# Designing a minibinder for 4-hydroxy-2-oxoglutarate aldolase

The target is 4-hydroxy-2-oxoglutarate aldolase.

Target sequence: MDIKNEIIRKIRMNRISTTEVADCLGKTGVFKDSHAVNRGHFAVGNVKWIYALDESNWSIHEQIREVQAGDVVMIEAFNCGDRAIIGELVTKFAVLYREAVAIISNANMRDANDIIKQNYPMWCKGFSPVGCFNKYIEQPLDSVIEKEHRDKYEGSIAVCDDTGVVIIPKEQHTEEFLKKLENIENQEDIWFEYLDKYKWDTYDIVCLKKYLND

Starting binder sequence: SDYDRFMRQVRELSQDPDPSRDRANAAKIAALFDEMLRVLNLSPRQRYKLKQLKSDMVNALAGVTDPDAYRYNLRQYGAAVVAMLEEFKSKQ

Backbone model:
Amino acid sequence: MDIKNEIIRKIRMNRISTTEVADCLGKTGVFKDSHAVNRGHFAVGNVKWIYALDESNWSIHEQIREVQAGDVVMIEAFNCGDRAIIGELVTKFAVLYREAVAIISNANMRDANDIIKQNYPMWCKGFSPVGCFNKYIEQPLDSVIEKEHRDKYEGSIAVCDDTGVVIIPKEQHTEEFLKKLENIENQEDIWFEYLDKYKWDTYDIVCLKKYLND
Amino acid sequence: SDYDRFMRQVRELSQDPDPSRDRANAAKIAALFDEMLRVLNLSPRQRYKLKQLKSDMVNALAGVTDPDAYRYNLRQYGAAVVAMLEEFKSKQ
């Protein structure tokens, strides 16, 4: 098993939170403006990056066809304003029939009532009843912008929970990072033991680390 | 072990090939949580995590009407329970 899949497995098996993952990244990695629609989901997987452009979701329909089981589908919107980029139809296709583990986006979605009712694993900016058009856009996304975003996100790891979405960049797919994930769980176990069992205040635990002398 | 028995039961219920049994199987998994909490020697933190996962599953499934969405959610929560039990077993 390669190191990327070992990291995904560790996070999935131990349900390592987005907060813990961000701490391991040096308190960074958040995918901004992407918030849990439905509480209680935990997802981790390979990022498949796709986009909407110029108030059209044509490119989303074209690219969603490539989603693989276990993917976290990341959808970025370019020049779409506040328009919703997808709704229940695309979500159902990706999640139920292509077996994506999550959809994450920095854009608005439509069909909030159905997405909430069916408990789809969705993280997004918010909702709008006004959608993108479905129009073929002859000119593609600017190649410099596309390369920059695709290089950053395609093939990365996304971790998604009620707190938000954290991206583990490809340069962090390493044995060193896997060890950080293992260590962060141990530290939190120690802190909660002193809090819950011994009722120490958090200044003594976190700031002074008095347990190191105990 | 009791961990292996519970993992096997959850897998069978959440991965049942007959979708007409999904709602009954979800109810059986919810009942298995109560047995797990009674039978397994869990730390306070492990007990909290298991209770929270039960609550998340029960609440999530309560409103789902689309049978394919229900099946998806059931399989996801089933996999999550198995993963949690496997992690708990490894810390014995």

Every structure and binding outcome here is computed, and none comes from a measurement.

## Step 1: R45K

Problem. In the starting design, our first baseline, R45 on helix 3 forms a salt bridge with target D189. What does lysine do in its place?

Solution. Predicted affinity decreases, so R45 stays. Lysine also pairs with target D189, which suggests that arginine's reach or broader charged group matters beyond charge alone.

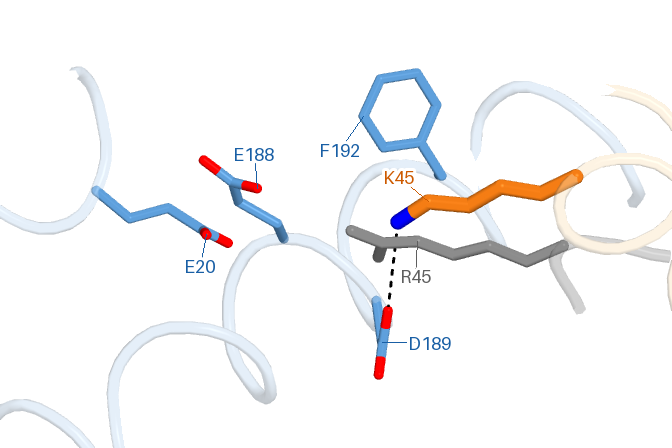
R45K beside target E20, E188, D189 and F192, with the old side chain gray, the new one orange and target residues blue. In every panel, a dashed line is a polar contact in that particular model; the description keeps to bonds found in a majority of the models.

## Step 2: V64S

Problem. Binder loop residue V64 rests against target Q118. How does serine compare?

Solution. It scores below the baseline and is dropped. Serine hydrogen-bonds to target Q118, but elsewhere the binder loses packing against target Y97, M13 and N14. The new bond probably does not make up for valine's nonpolar contact.

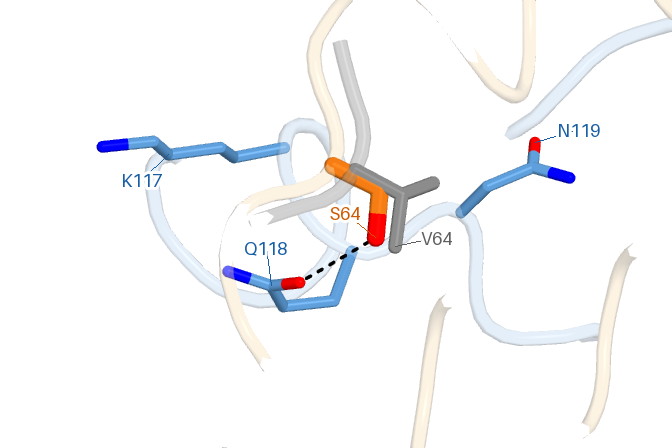
V64S with target K117, Q118 and N119.

## Step 3: A69F

Problem. A69, on binder helix 4, touches target L96. What follows from replacing it with phenylalanine?

Solution. The modelled interaction gets weaker, and the baseline stands. The ring reaches target V95 and Q118 through P121 but leaves L96, while binder T65 and D68 lose contacts. A rigid ring may fit here only by disturbing its neighbours.

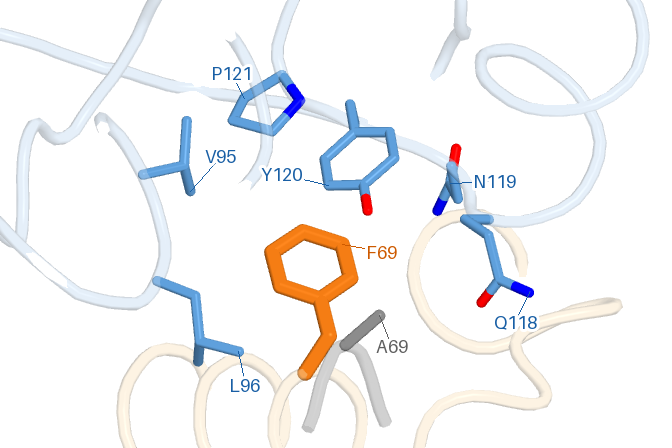
A69F among target V95, L96, Q118, N119, Y120 and P121.

## Step 4: Y72F

Problem. Y72, on binder helix 4, lies against target V95, L96 and P121 and hydrogen-bonds to the A100 backbone. Does removing its hydroxyl matter?

Solution. Predicted affinity is about the same, and Y72 remains. Phenylalanine loses the hydrogen bond but preserves the hydrophobic contacts, so the ring appears to do most of the work.

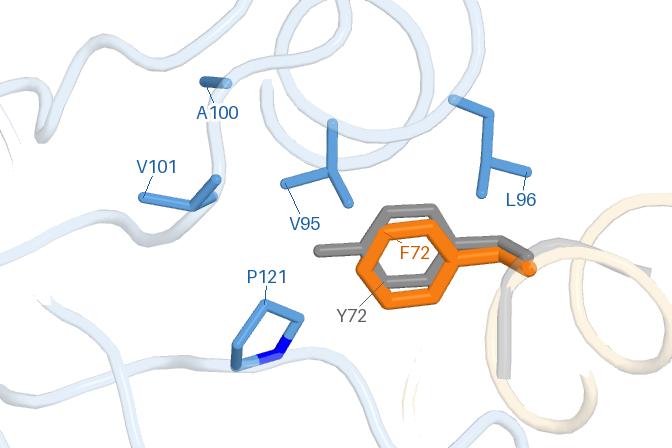
Y72F with target V95, L96, A100, V101 and P121.

## Step 5: A69M

Problem. Binder A69 offers target L96 a methyl group. How does methionine fare there?

Solution. It outperforms alanine in silico and joins the baseline. M69 keeps target L96 and adds Q118 and Y120, while binder R45 gains a salt bridge to target E185. A flexible chain can probably fill space that the phenylalanine ring fits poorly. Binder D68 loses its hold on target Y97 with either replacement, so that loss does not explain their difference.

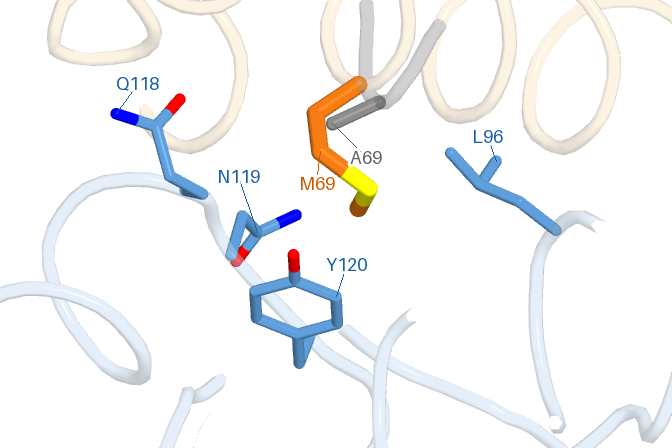
A69M with target L96, Q118, N119 and Y120.

## Step 6: A60G

Problem. A60, on binder helix 3, only grazes target N119. What happens with glycine?

Solution. Predicted affinity increases greatly, and G60 is carried forward. Its backbone hydrogen-bonds to target N119. Binder Y77 also switches from target G40 to N119, and binder E86 pairs with target R9. Glycine usually costs helix stability, but removing the methyl group plausibly lets this helix settle closer to the target.

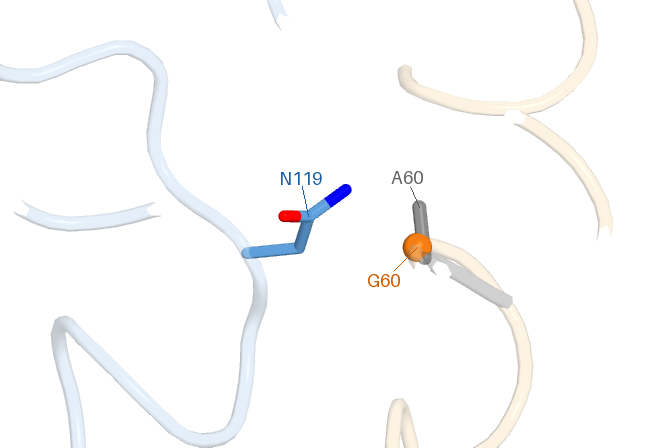
A60G beside target N119.

## Step 7: K49I

Problem. In the baseline, K49 on helix 3 forms a salt bridge with target E185 and a hydrogen bond to the target N14 backbone. What is the effect of isoleucine?

Solution. The replacement is expected to hurt badly and is set aside. I49 merely brushes target R15, and the salt bridges from binder R45 to target E188 and binder E86 to target R9 also disappear. A nonpolar side chain cannot reproduce lysine's bonds, which likely steady this whole region.

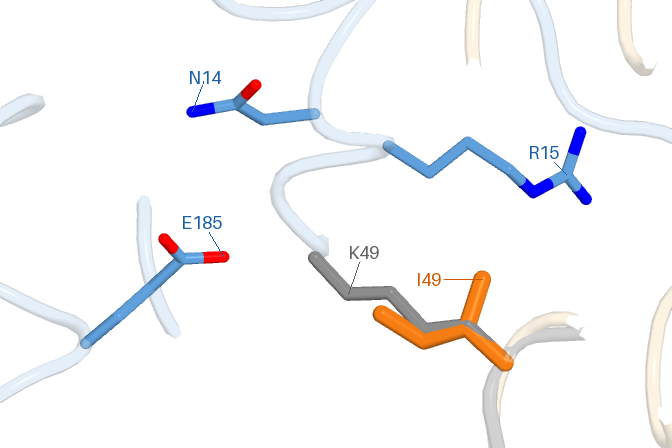
K49I with target N14, R15 and E185.

## Step 8: G63Q

Problem. Binder loop residue G63 makes marginal contact with target K117. Does glutamine change the prediction?

Solution. The variant scores about level with the baseline, which keeps G63. Glutamine is just as loosely associated with target K117, apparently finding no useful partner.

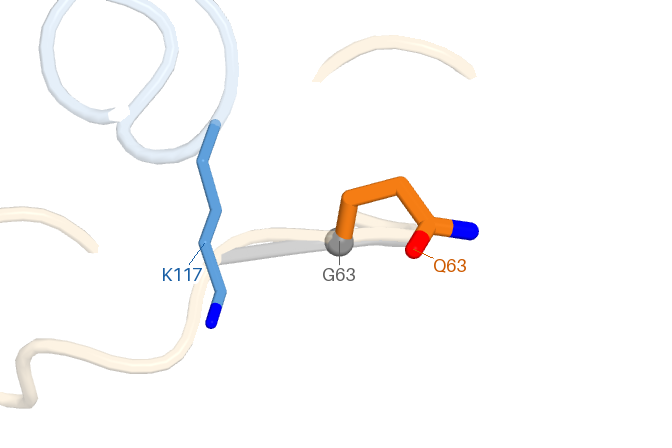
G63Q near target K117.

## Step 9: D56R and D68A

Problem. Binder D56, on helix 3, sits against target G40, and binder D68, on helix 4, skims target L96 and Y97. How do arginine at 56 and alanine at 68 perform together?

Solution. The pair underperforms severely in silico, and neither is kept. R56 still touches target G40 and gains a salt bridge with D162, but approaches the positive target R39. Binder A68 stays peripheral, while binder K49 loses its bonds to target N14 and E185. Repulsion and the disruption of K49 are plausible causes, although neither replacement is tested alone.

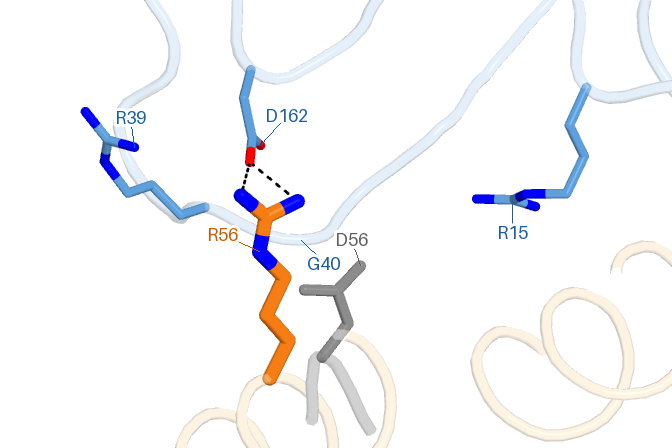
D56R with target R15, R39, G40 and D162.

## Step 10: K49T

Problem. Binder K49 links target E185 and the N14 backbone. What does the small, polar threonine do here?

Solution. The modelled interaction gets much weaker, so lysine stays. T49 has no lasting target contact, and the same salt bridges from binder R45 and E86 vanish as with isoleucine. Both results suggest a need for length and positive charge.

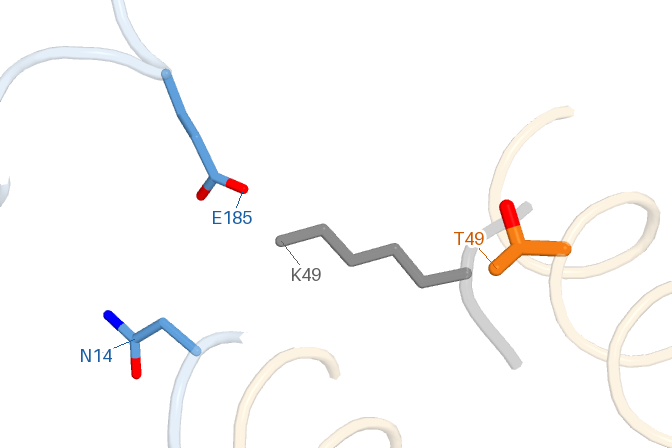
K49T with target N14 and E185.

## Step 11: T65D

Problem. Binder loop residue T65 leans on target K117 and hydrogen-bonds to Q118 through backbone and side chain. How does aspartate compare?

Solution. Predicted affinity hardly moves, and T65 is retained. Aspartate preserves those contacts and adds a salt bridge to target K117. The cost of stripping water from the charges may cancel their attraction.

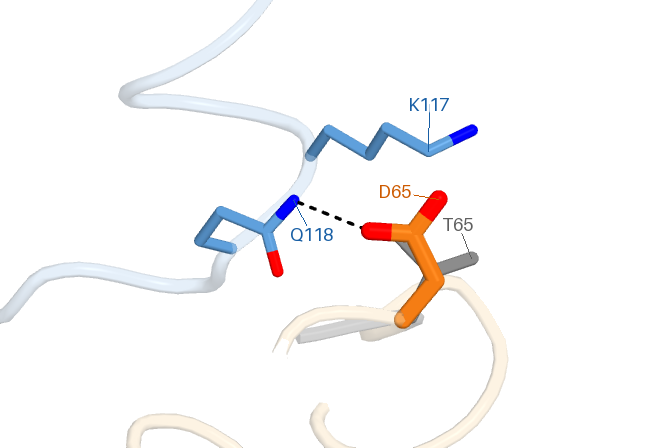
T65D with target K117 and Q118.

## Step 12: A27E

Problem. A27, on binder helix 2, has no persistent contact with the target. What does glutamate do?

Solution. The replacement is expected to be neutral, leaving the baseline as it is. E27 finds no partner either, presumably because it lies away from the interface.

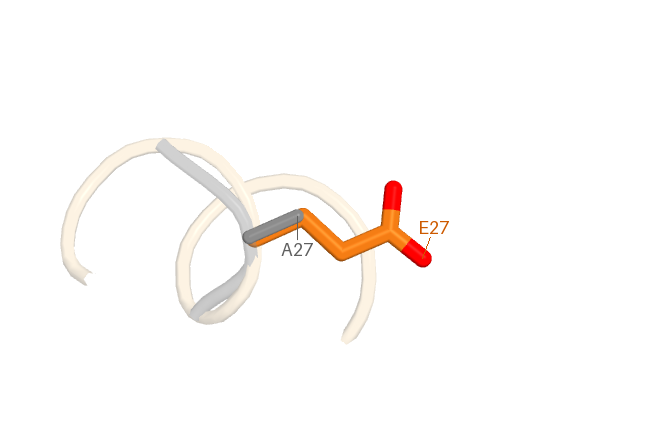
A27E, with no target residue close enough to draw.

## Step 13: Y72W and N73H

Problem. On binder helix 4, Y72 contacts target V95, L96, P121 and the A100 backbone, while N73 hydrogen-bonds to target N119 and the Q118 backbone. What comes of tryptophan at 72 with histidine at 73?

Solution. The pair performs about like the baseline in silico and is not adopted. W72 covers the same hydrophobic patch and bonds to the target V95 backbone. H73 bonds to the backbone of target Q118 and N119, while binder Y77 loses its bond to N119. Similar contacts may explain the tie, though opposing effects could also cancel.

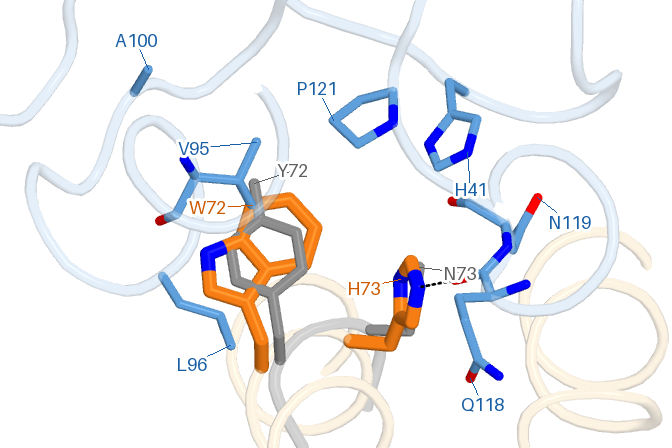
Y72W and N73H with target H41, V95, L96, A100, Q118, N119 and P121.

## Step 14: A83D and E87A

Problem. Further along binder helix 4, A83 touches target M13, and E87 touches target M13 and N14. What happens with aspartate at 83 and alanine at 87?

Solution. This design scores above the baseline and replaces it. D83 forms a salt bridge with target R12, and both new residues contact target M13. Moving the negative charge toward R12 probably suits this surface, but the credit cannot be divided between the replacements.

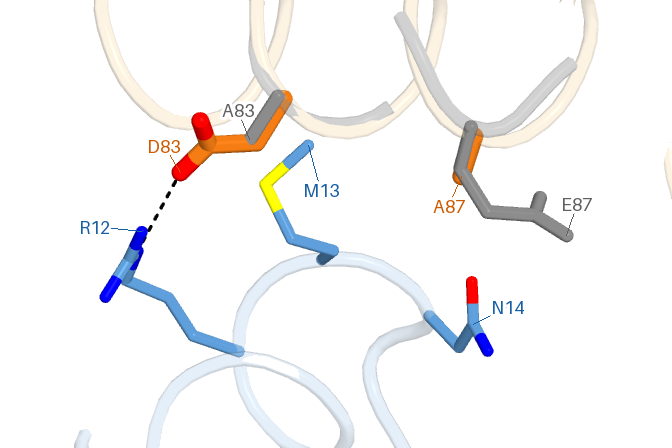
A83D and E87A with target R12, M13 and N14.

## Step 15: D68N

Problem. Binder D68 lies at the fringe of target L96 and Y97. Does swapping it for uncharged asparagine matter?

Solution. The modelled interaction is essentially unchanged, and D68 stays. Asparagine makes the same faint contacts, suggesting that this charge contributes little.

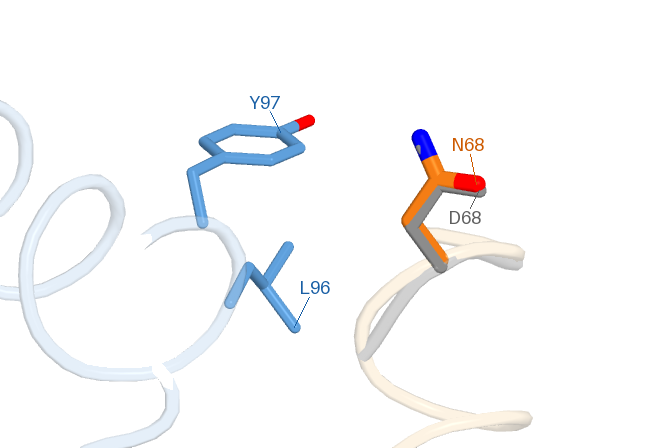
D68N near target L96 and Y97.

## The final design

The best design carries A60G, A69M, A83D and E87A. It scores far above the start in silico, and its interface is predicted with confidence.

Final binder sequence: SDYDRFMRQVRELSQDPDPSRDRANAAKIAALFDEMLRVLNLSPRQRYKLKQLKSDMVNGLAGVTDPDMYRYNLRQYGAAVVDMLEAFKSKQ

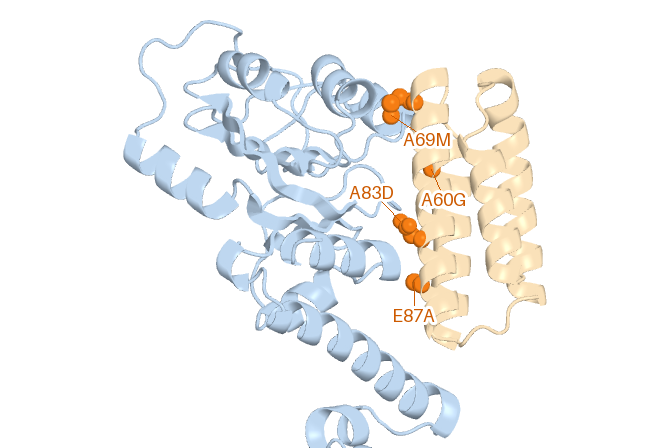
The final complex, with the target pale blue, the binder pale orange and side chains that differ from the start as orange spheres.

## What this target wants

Around the target loop from K117 to P121, the predictions favor a close fit: glycine at binder position 60, valine over serine at 64, and flexible methionine over alanine or phenylalanine at 69. Binder T65, D66, N73 and Y77 supply hydrogen bonds to target Q118 and N119. An aromatic residue at binder 72 covers target V95, L96 and P121, and its hydroxyl appears dispensable.

Elsewhere, they favor matched charges. Binder R45 faces target E20, E188 and D189, and binder K49 reaches target E185. Acidic residues at binder 83 and 86 meet target R12 and R9, with alanine at 87 against target M13.

The predictions argue against short or uncharged residues at binder 49, lysine at 45, and arginine at 56 combined with alanine at 68. The single replacements tried at binder 27, 63, 65 and 68 make little computed difference, even where one adds a salt bridge.